# A nanobody against GDP-mannose 4,6-dehydratase

The target is a segment of GDP-mannose 4,6-dehydratase from Pseudomonadota: MKVALITGITGQDGAYLSKLLLSKGYDVHGLIRRSASADVINSRLVWVGVADKVTLHDGNLTDVTSLMRVLQEVKPDEIYNL

The starting binder is a 126-residue nanobody: QVQLQESGGGLVQAGGSLRLSCAASGSTYSINLMGWYRQAPGKEREFVAGISRGRNPSYADSVKGRFTISRDNAKNTVYLQMNSLKPEDTAVYYCAVYIFIPIGGNAYRLSDKDYWGQGTQVTVSS

The predicted pose of the binder on its target:
Amino acid sequence: MKVALITGITGQDGAYLSKLLLSKGYDVHGLIRRSASADVINSRLVWVGVADKVTLHDGNLTDVTSLMRVLQEVKPDEIYNL
Amino acid sequence: QVQLQESGGGLVQAGGSLRLSCAASGSTYSINLMGWYRQAPGKEREFVAGISRGRNPSYADSVKGRFTISRDNAKNTVYLQMNSLKPEDTAVYYCAVYIFIPIGGNAYRLSDKDYWGQGTQVTVSS
């Protein structure tokens, strides 16, 4: 089973990509920024029907601490930078 | 195939210092992230410090202010200066690297999920 890590998973393209990768049997993980907009971000994943099927992690590509922790925890095969 | 050579471990008194080095060789791609993890007996491996190609360092809370990470991009070598060592820092320290290989568009493949060194023992006596 392949593992994907998606940055920007809560945007329109990220929600669609999550649904596509889940349909291909991927274990789908998302990197989201810790912010008040987390509730708004999750609404796109809910609307597409995948919010309970993806795993979300706090972090971003410019924060080496969060990125290295997520990479070690998730061990993704592919990274999608949206 | 990337090979990692760690050095600099050993036995040291509490309050002392050690400097770890890890040289990476055999990569045809630039190394995006380099860092250190450690594993104490009976515990899971944990993040210690990491540094990007742009030399932006990052630290676990437990070592902040005592450890300093740096890298030499020309030598593909990462260093960990460990000061004010405590017995709780006793562990095997592993070097790790991450290489992002572009596969088109906004996507990357990781070259190898398990690029680890063999580890170097750090023992801090009380």

Numbering runs sequentially along each chain, not by an antibody scheme. Every structure and binding change here is a computed prediction, not a measurement.

## The site

The target presents a largely hydrophobic helix face (V64, T65, L67, M68, L71, Q72), a loop containing P76 and D77, and a strand from E78 to N81. The binder covers the helix with L33 in CDR1, S58 in CDR2, Y98 and F100 in CDR3, and framework residues Y37, F47 and W116. Further along CDR3, its N106, Y108 and L110 form backbone hydrogen bonds with target N81, I79 and D77, respectively.

Each trial makes swaps in the incumbent, the best design so far, and is compared with it.

## CDR2 and the CDR3 pairing

Trial 1, N56I/S111I, is predicted to be advantageous. Position 56 in CDR2 only grazes target V64 as either residue, and 111 in CDR3 has no lasting contact before or after. Binder K113 gains contact with target P76, while binder L110 loses its packing against target I79. Both swaps add hydrophobicity, but the contacts do not explain the gain. This variant becomes the incumbent.

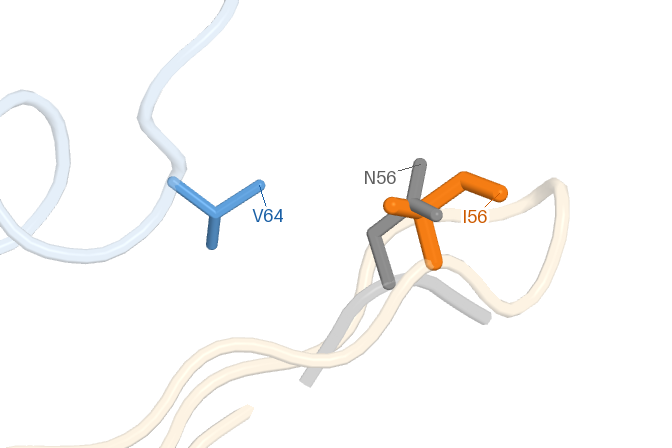
N56I beside target V64, with the old side chain in gray, the new one in orange and target residues in blue. The close-ups each come from a single predicted structure, whose polar contacts are dashed; only those that persist from model to model count as bonds in the text.

Trial 2 makes Y98S/N106L/Y108Q, all in CDR3, and is predicted to bind far worse. The incumbent's Y98 rests against target M68 and L71, while its N106 and Y108 pair with the target strand. The variant cannot be placed reliably. Trading aromatic rings for smaller polar groups may remove needed packing, though no swap is isolated. The incumbent stays.

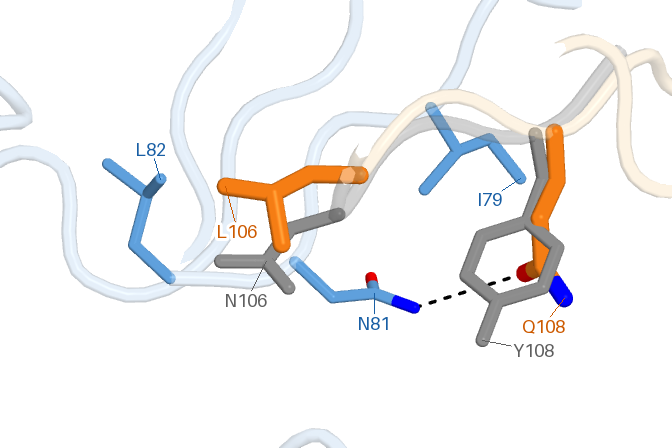
N106L and Y108Q with target I79, N81 and L82.

In trial 3, I51L/N106H is predicted to be harmless, with no clear gain, and is not kept. Leucine at CDR2 position 51 skims target V64 as isoleucine does. Histidine at 106 preserves the backbone hydrogen bond to target N81, which plausibly explains the tolerance, since that bond needs no particular side chain.

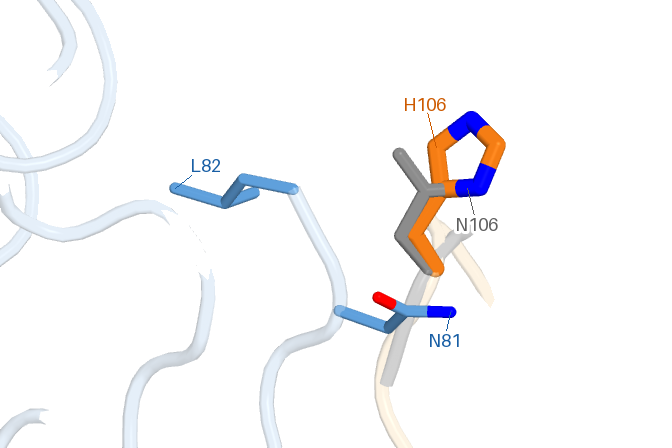
N106H beside target N81 and L82.

## The helix face and its neighbors

Trial 4, L33Y/A107L/L110M, is predicted to bind worse. Each larger side chain reaches further across the target. Y33 adds V64 to its contacts with L67 and M68, L107 adds E78 to Y80, and M110 adds L71 to P76. However, binder Y37 loses its packing against target M68, and binder I103 leaves target E78. The added bulk may displace existing contacts, at a cost that new hydrogen bonds from binder Y98 and K113 do not repay. The swaps are dropped.

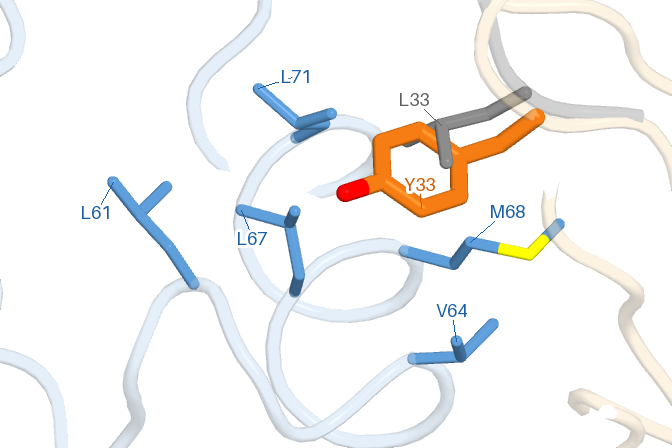
L33Y among target L61, V64, L67, M68 and L71.

For trial 5, G50K/A107G, the prediction is severely damaging. The incumbent's G50 in CDR2 lies just within reach of target V64 and M68, and its A107 contacts target Y80. No dependable complex emerges. A long, charged lysine probably fits poorly against this hydrophobic patch, although losing the alanine methyl could contribute. Neither swap is kept.

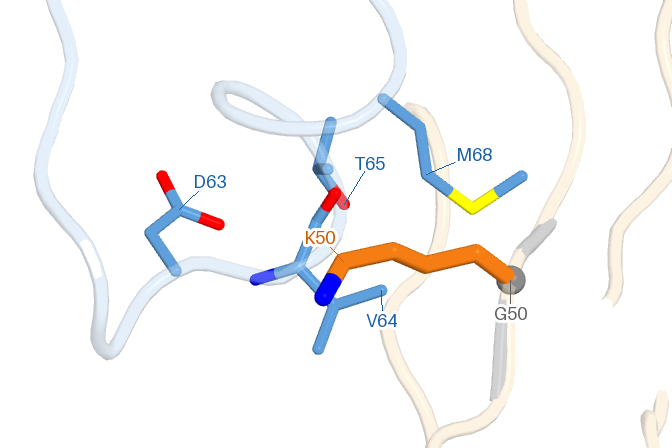
G50K near target D63, V64, T65 and M68, with the variant laid onto the earlier design's pose.

Trial 6 introduces L33I/S58G and is predicted to be helpful. Isoleucine keeps leucine's hydrophobic contacts with target L67 and M68. Glycine gives up serine's hydrogen bonds to target T65 and now only brushes V64 and T65, while binder W116 loses target Q72. These losses do not explain the gain, though a smaller residue at 58 might let the helix settle more comfortably. Both swaps enter the incumbent.

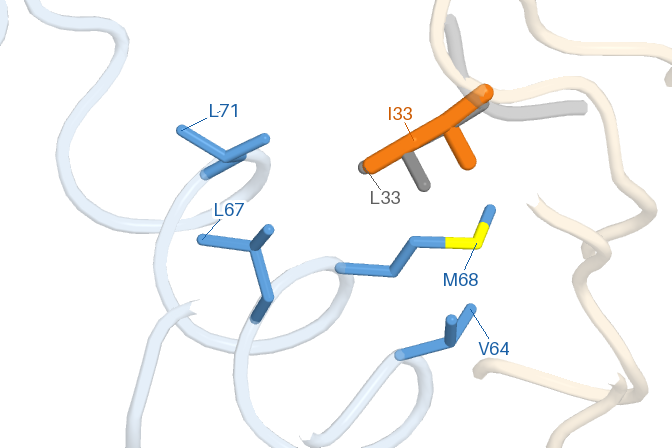
L33I with target V64, L67, M68 and L71.

## CDR3 beside the target strand

Trial 7, I103L/D112Y, is predicted to be very harmful. Binder I103 contacts target E78, but leucine does not hold that contact. Neither aspartate nor tyrosine at 112 engages the target consistently, and binder K113 loses target P76. Packing is lost without replacement, though that seems little for so large a drop. The incumbent stands.

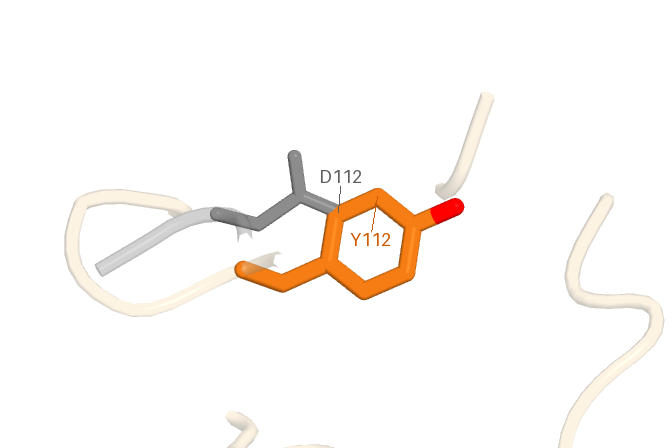
D112Y, with no target residue close enough to be drawn.

## Around target V64, M68 and L71

In trial 8, I33N/Y98L/F100W is predicted to bind much worse. In the incumbent, these binder positions cover a continuous hydrophobic patch on the target: I33 on L67 and M68, Y98 on M68 and L71, and F100 on L71 and I79. The variant has no trustworthy placement. A polar amide, a lost ring and an enlarged ring could each disturb that fit. All are discarded.

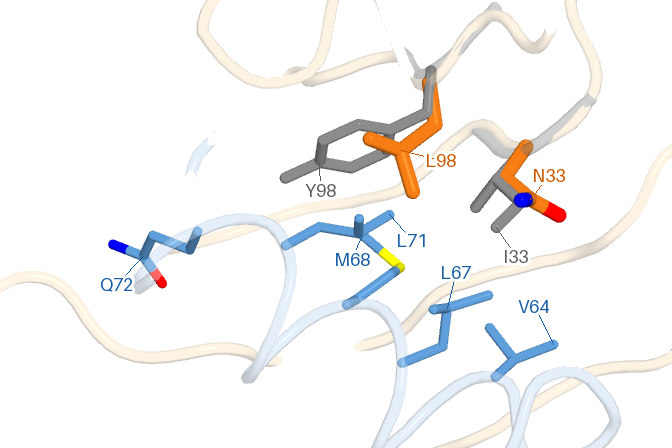
Y98L and I33N near target V64, L67, M68, L71 and Q72, with the variant laid onto the earlier design's pose.

Trial 9 changes CDR2 with G50L/I51V/G58T and is predicted to be strongly damaging. All three original residues sit at the fringe of target V64, with G50 also near target M68 and G58 near target T65. The binding geometry becomes uncertain. Since leucine, like lysine earlier, accompanies a large drop, the problem at 50 may be space more than charge, though neither is tested alone. The incumbent is unchanged.

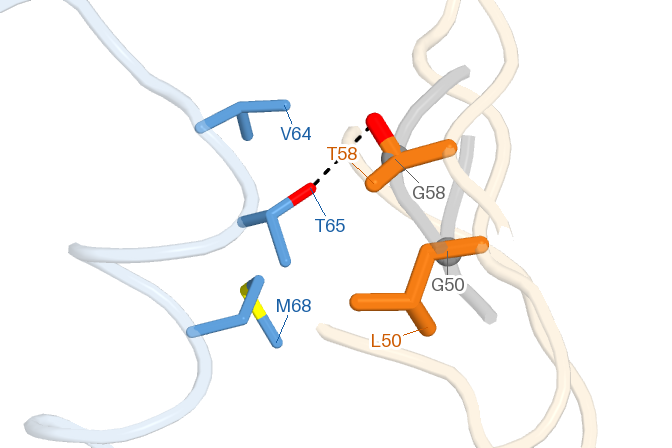
G58T and G50L beside target V64, T65 and M68.

Trial 10, G58I/F100Y/N106Q, is predicted to bind far worse. It adds bulk beside target V64 and T65, puts a hydroxyl on the ring that meets target L71 and I79, and lengthens the amide next to target N81. With no reliable structure for the variant, the cause stays open. It is set aside.

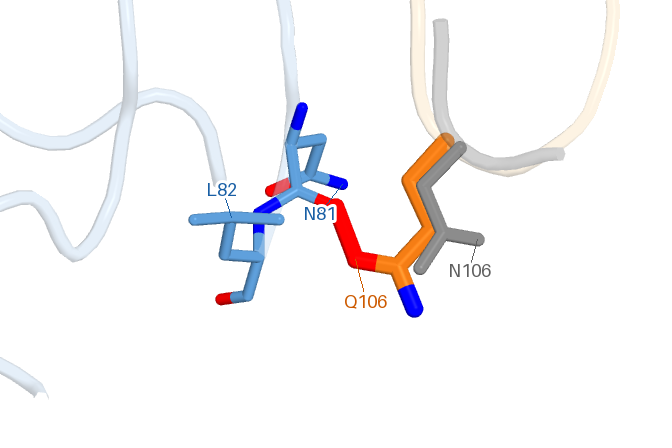
N106Q beside target N81 and L82.

With G58S/F100Y, trial 11 is predicted to be highly damaging and is not adopted. Again no convincing complex forms. Serine at 58 hydrogen-bonds to target T65 in earlier, well-defined complexes, so suspicion falls more on F100Y, shared with trial 10. Its hydroxyl may be poorly accommodated beside target L71 and I79, although this remains an inference.

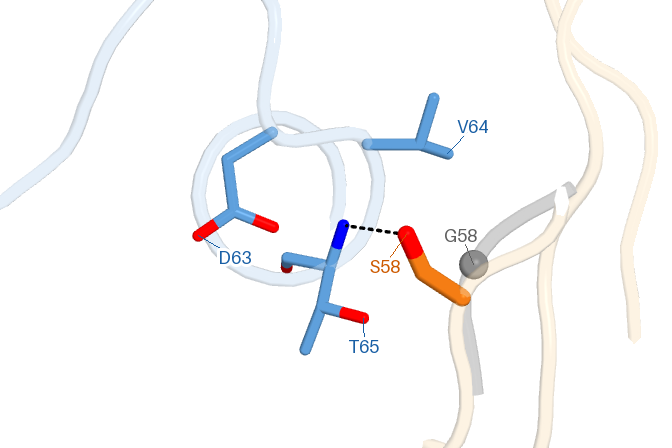
G58S near target D63, V64 and T65.

## The target loop, strand and V64 edge

Trial 12 makes L110F/D112Y in CDR3 and is predicted to bind far worse. F110 keeps leucine's contact with target P76 and backbone bond to D77, and adds target L71, K75 and I79. Y112 reaches target K75, where aspartate has no regular partner. Elsewhere, binder Y37 and N106 lose hydrogen bonds to the backbones of target M68 and N81, and binder F47 loses target R69. The rings may gain local contact by unsettling the wider interface. The incumbent remains.

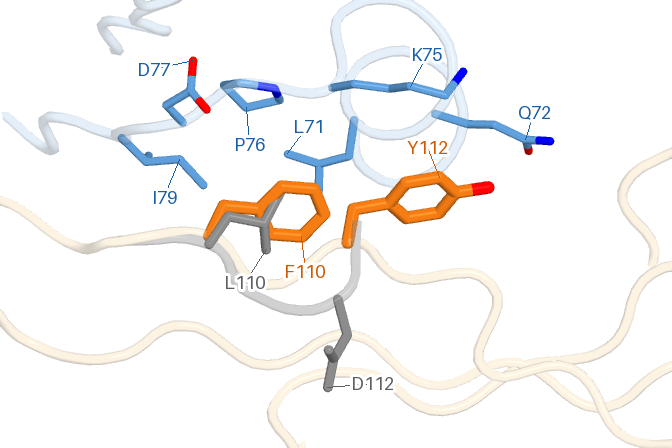
L110F and D112Y with target L71, Q72, K75, P76, D77 and I79.

In trial 13, S52T/N106K is predicted to be tolerated, leaving binding about level. Threonine's extra methyl turns a glancing CDR2 contact with target V64 into real packing. Lysine keeps the backbone pairing with target N81 and reaches target L82, but loses asparagine's additional hydrogen bond to N81. Gains and losses may cancel, and the variant is not carried forward.

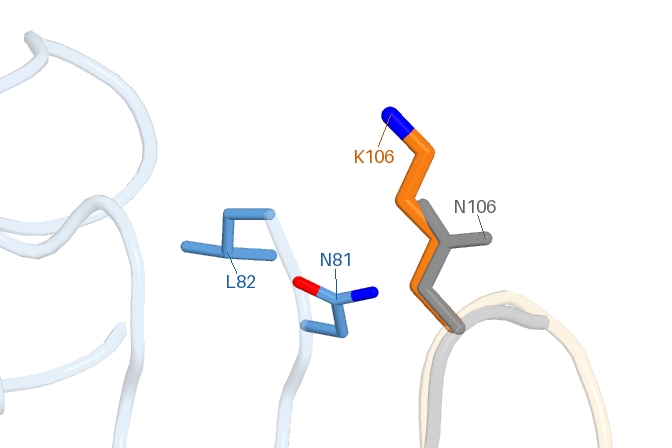
N106K beside target N81 and L82.

Trial 14 combines I103L/L110F/D112Y and is predicted to bind better. The pose shifts, and the CDR3 pairing slides by two residues. Binder Y108 takes over the backbone bond to target N81 from N106, and lies against target Y80 and L82. F110 now pairs with target I79 instead of D77. Y112, replacing an unengaged aspartate, pairs with target D77 and sets its ring against target L71, P76 and I79. L103 retains only a faint contact with target E78.

The new register appears to give the tyrosine a hydrophobic seat that it lacks in trials 7 and 12. Each of those contains two of these swaps and is predicted to be very harmful on the same incumbent, so the benefit belongs to the combination. All three are carried forward.

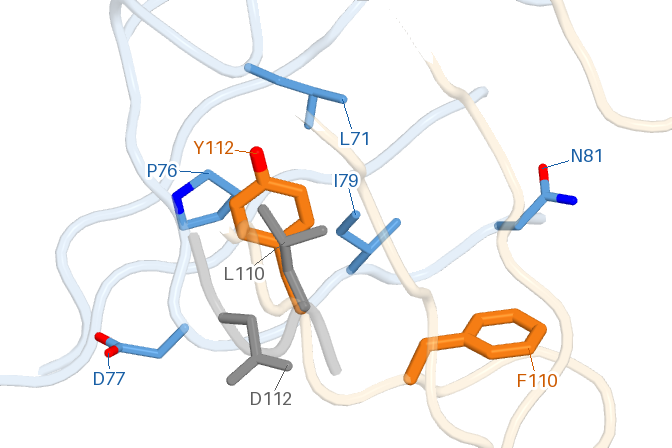
L110F and D112Y with target L71, P76, D77, I79 and N81, with the old binder laid onto the new pose.

Trial 15, G58K/F100V/I111P, is predicted to be severely harmful. The variant cannot be positioned with confidence. Lysine may crowd target V64 and T65, which glycine merely skirts, and valine removes the ring covering target L71 and I79. Proline replaces an isoleucine at the edge of target D77 and could distort the backbone between the paired binder residues 110 and 112. The incumbent holds.

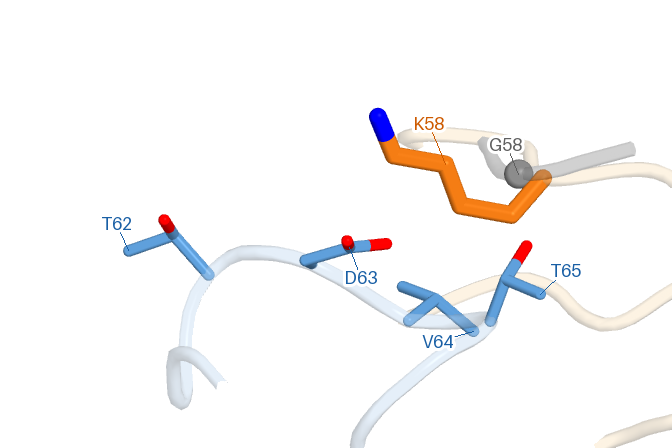
G58K near target T62, D63, V64 and T65.

For trial 16, S30N/S52N/A107G, the prediction is advantageous. N52 rests against target V64, which serine only grazes, and binder Y112 gains a hydrogen bond to target Q72. Positions 30 in CDR1 and 107 in CDR3 make no persistent contact before or after. Unlike in trial 5, A107G has no contact with target Y80 to lose. The gain cannot be assigned to one swap, particularly as threonine at 52 also reaches V64 in a trial with no net benefit. This variant becomes the incumbent.

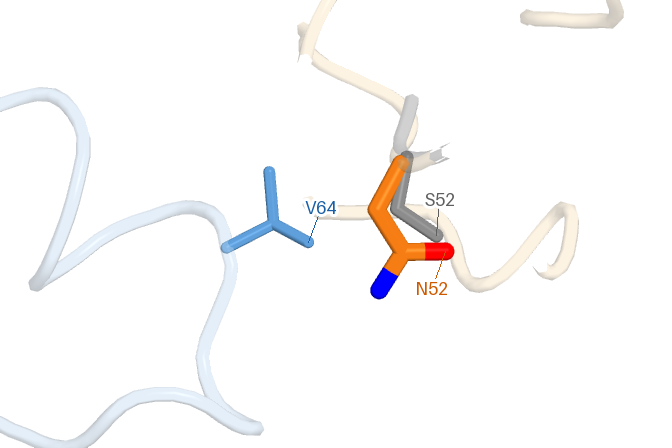
S52N beside target V64.

## The whole interface

The trial 16 design is the best overall, with a confidently modelled interface and far better predicted binding than the start: QVQLQESGGGLVQAGGSLRLSCAASGSTYNINIMGWYRQAPGKEREFVAGINRGRIPGYADSVKGRFTISRDNAKNTVYLQMNSLKPEDTAVYYCAVYIFIPLGGNGYRFIYKDYWGQGTQVTVSS

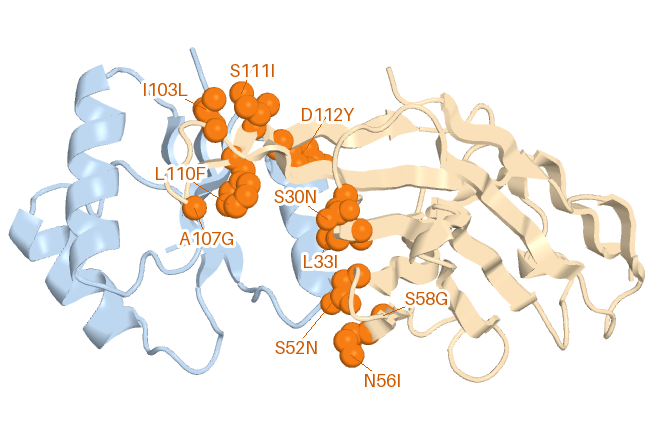
The final complex, with the target in pale blue, the binder in pale orange and side chains that differ from the start as orange spheres.

On the helix, the predictions favor close hydrophobic cover. Binder I33 meets target L67 and M68, framework Y37 and F47 share M68, and Y98 and F100 extend the cover across target L71 to I79. Polar groups suit target Q72, which hydrogen-bonds to binder Y98, Y112 and D114. In CDR2, the favored design has glycine at 50 and 58, and a modest side chain at 52 against target V64.

Along the strand and loop, the predictions favor backbone pairing by aromatic residues: binder Y108 with target N81, F110 with I79, and Y112 with D77. The ring of Y112 covers target L71, P76 and I79, while the positive charge of binder R109 forms a salt bridge with target E78.

The predictions argue against adding bulk at 50 or 58 and against replacing Y98 or F100, although all such swaps are tested in company. They also disfavor enlarging side chains for extra contact when established contacts are lost in return. Aromatics at both 110 and 112 are favored only together with L103 and the shifted pairing.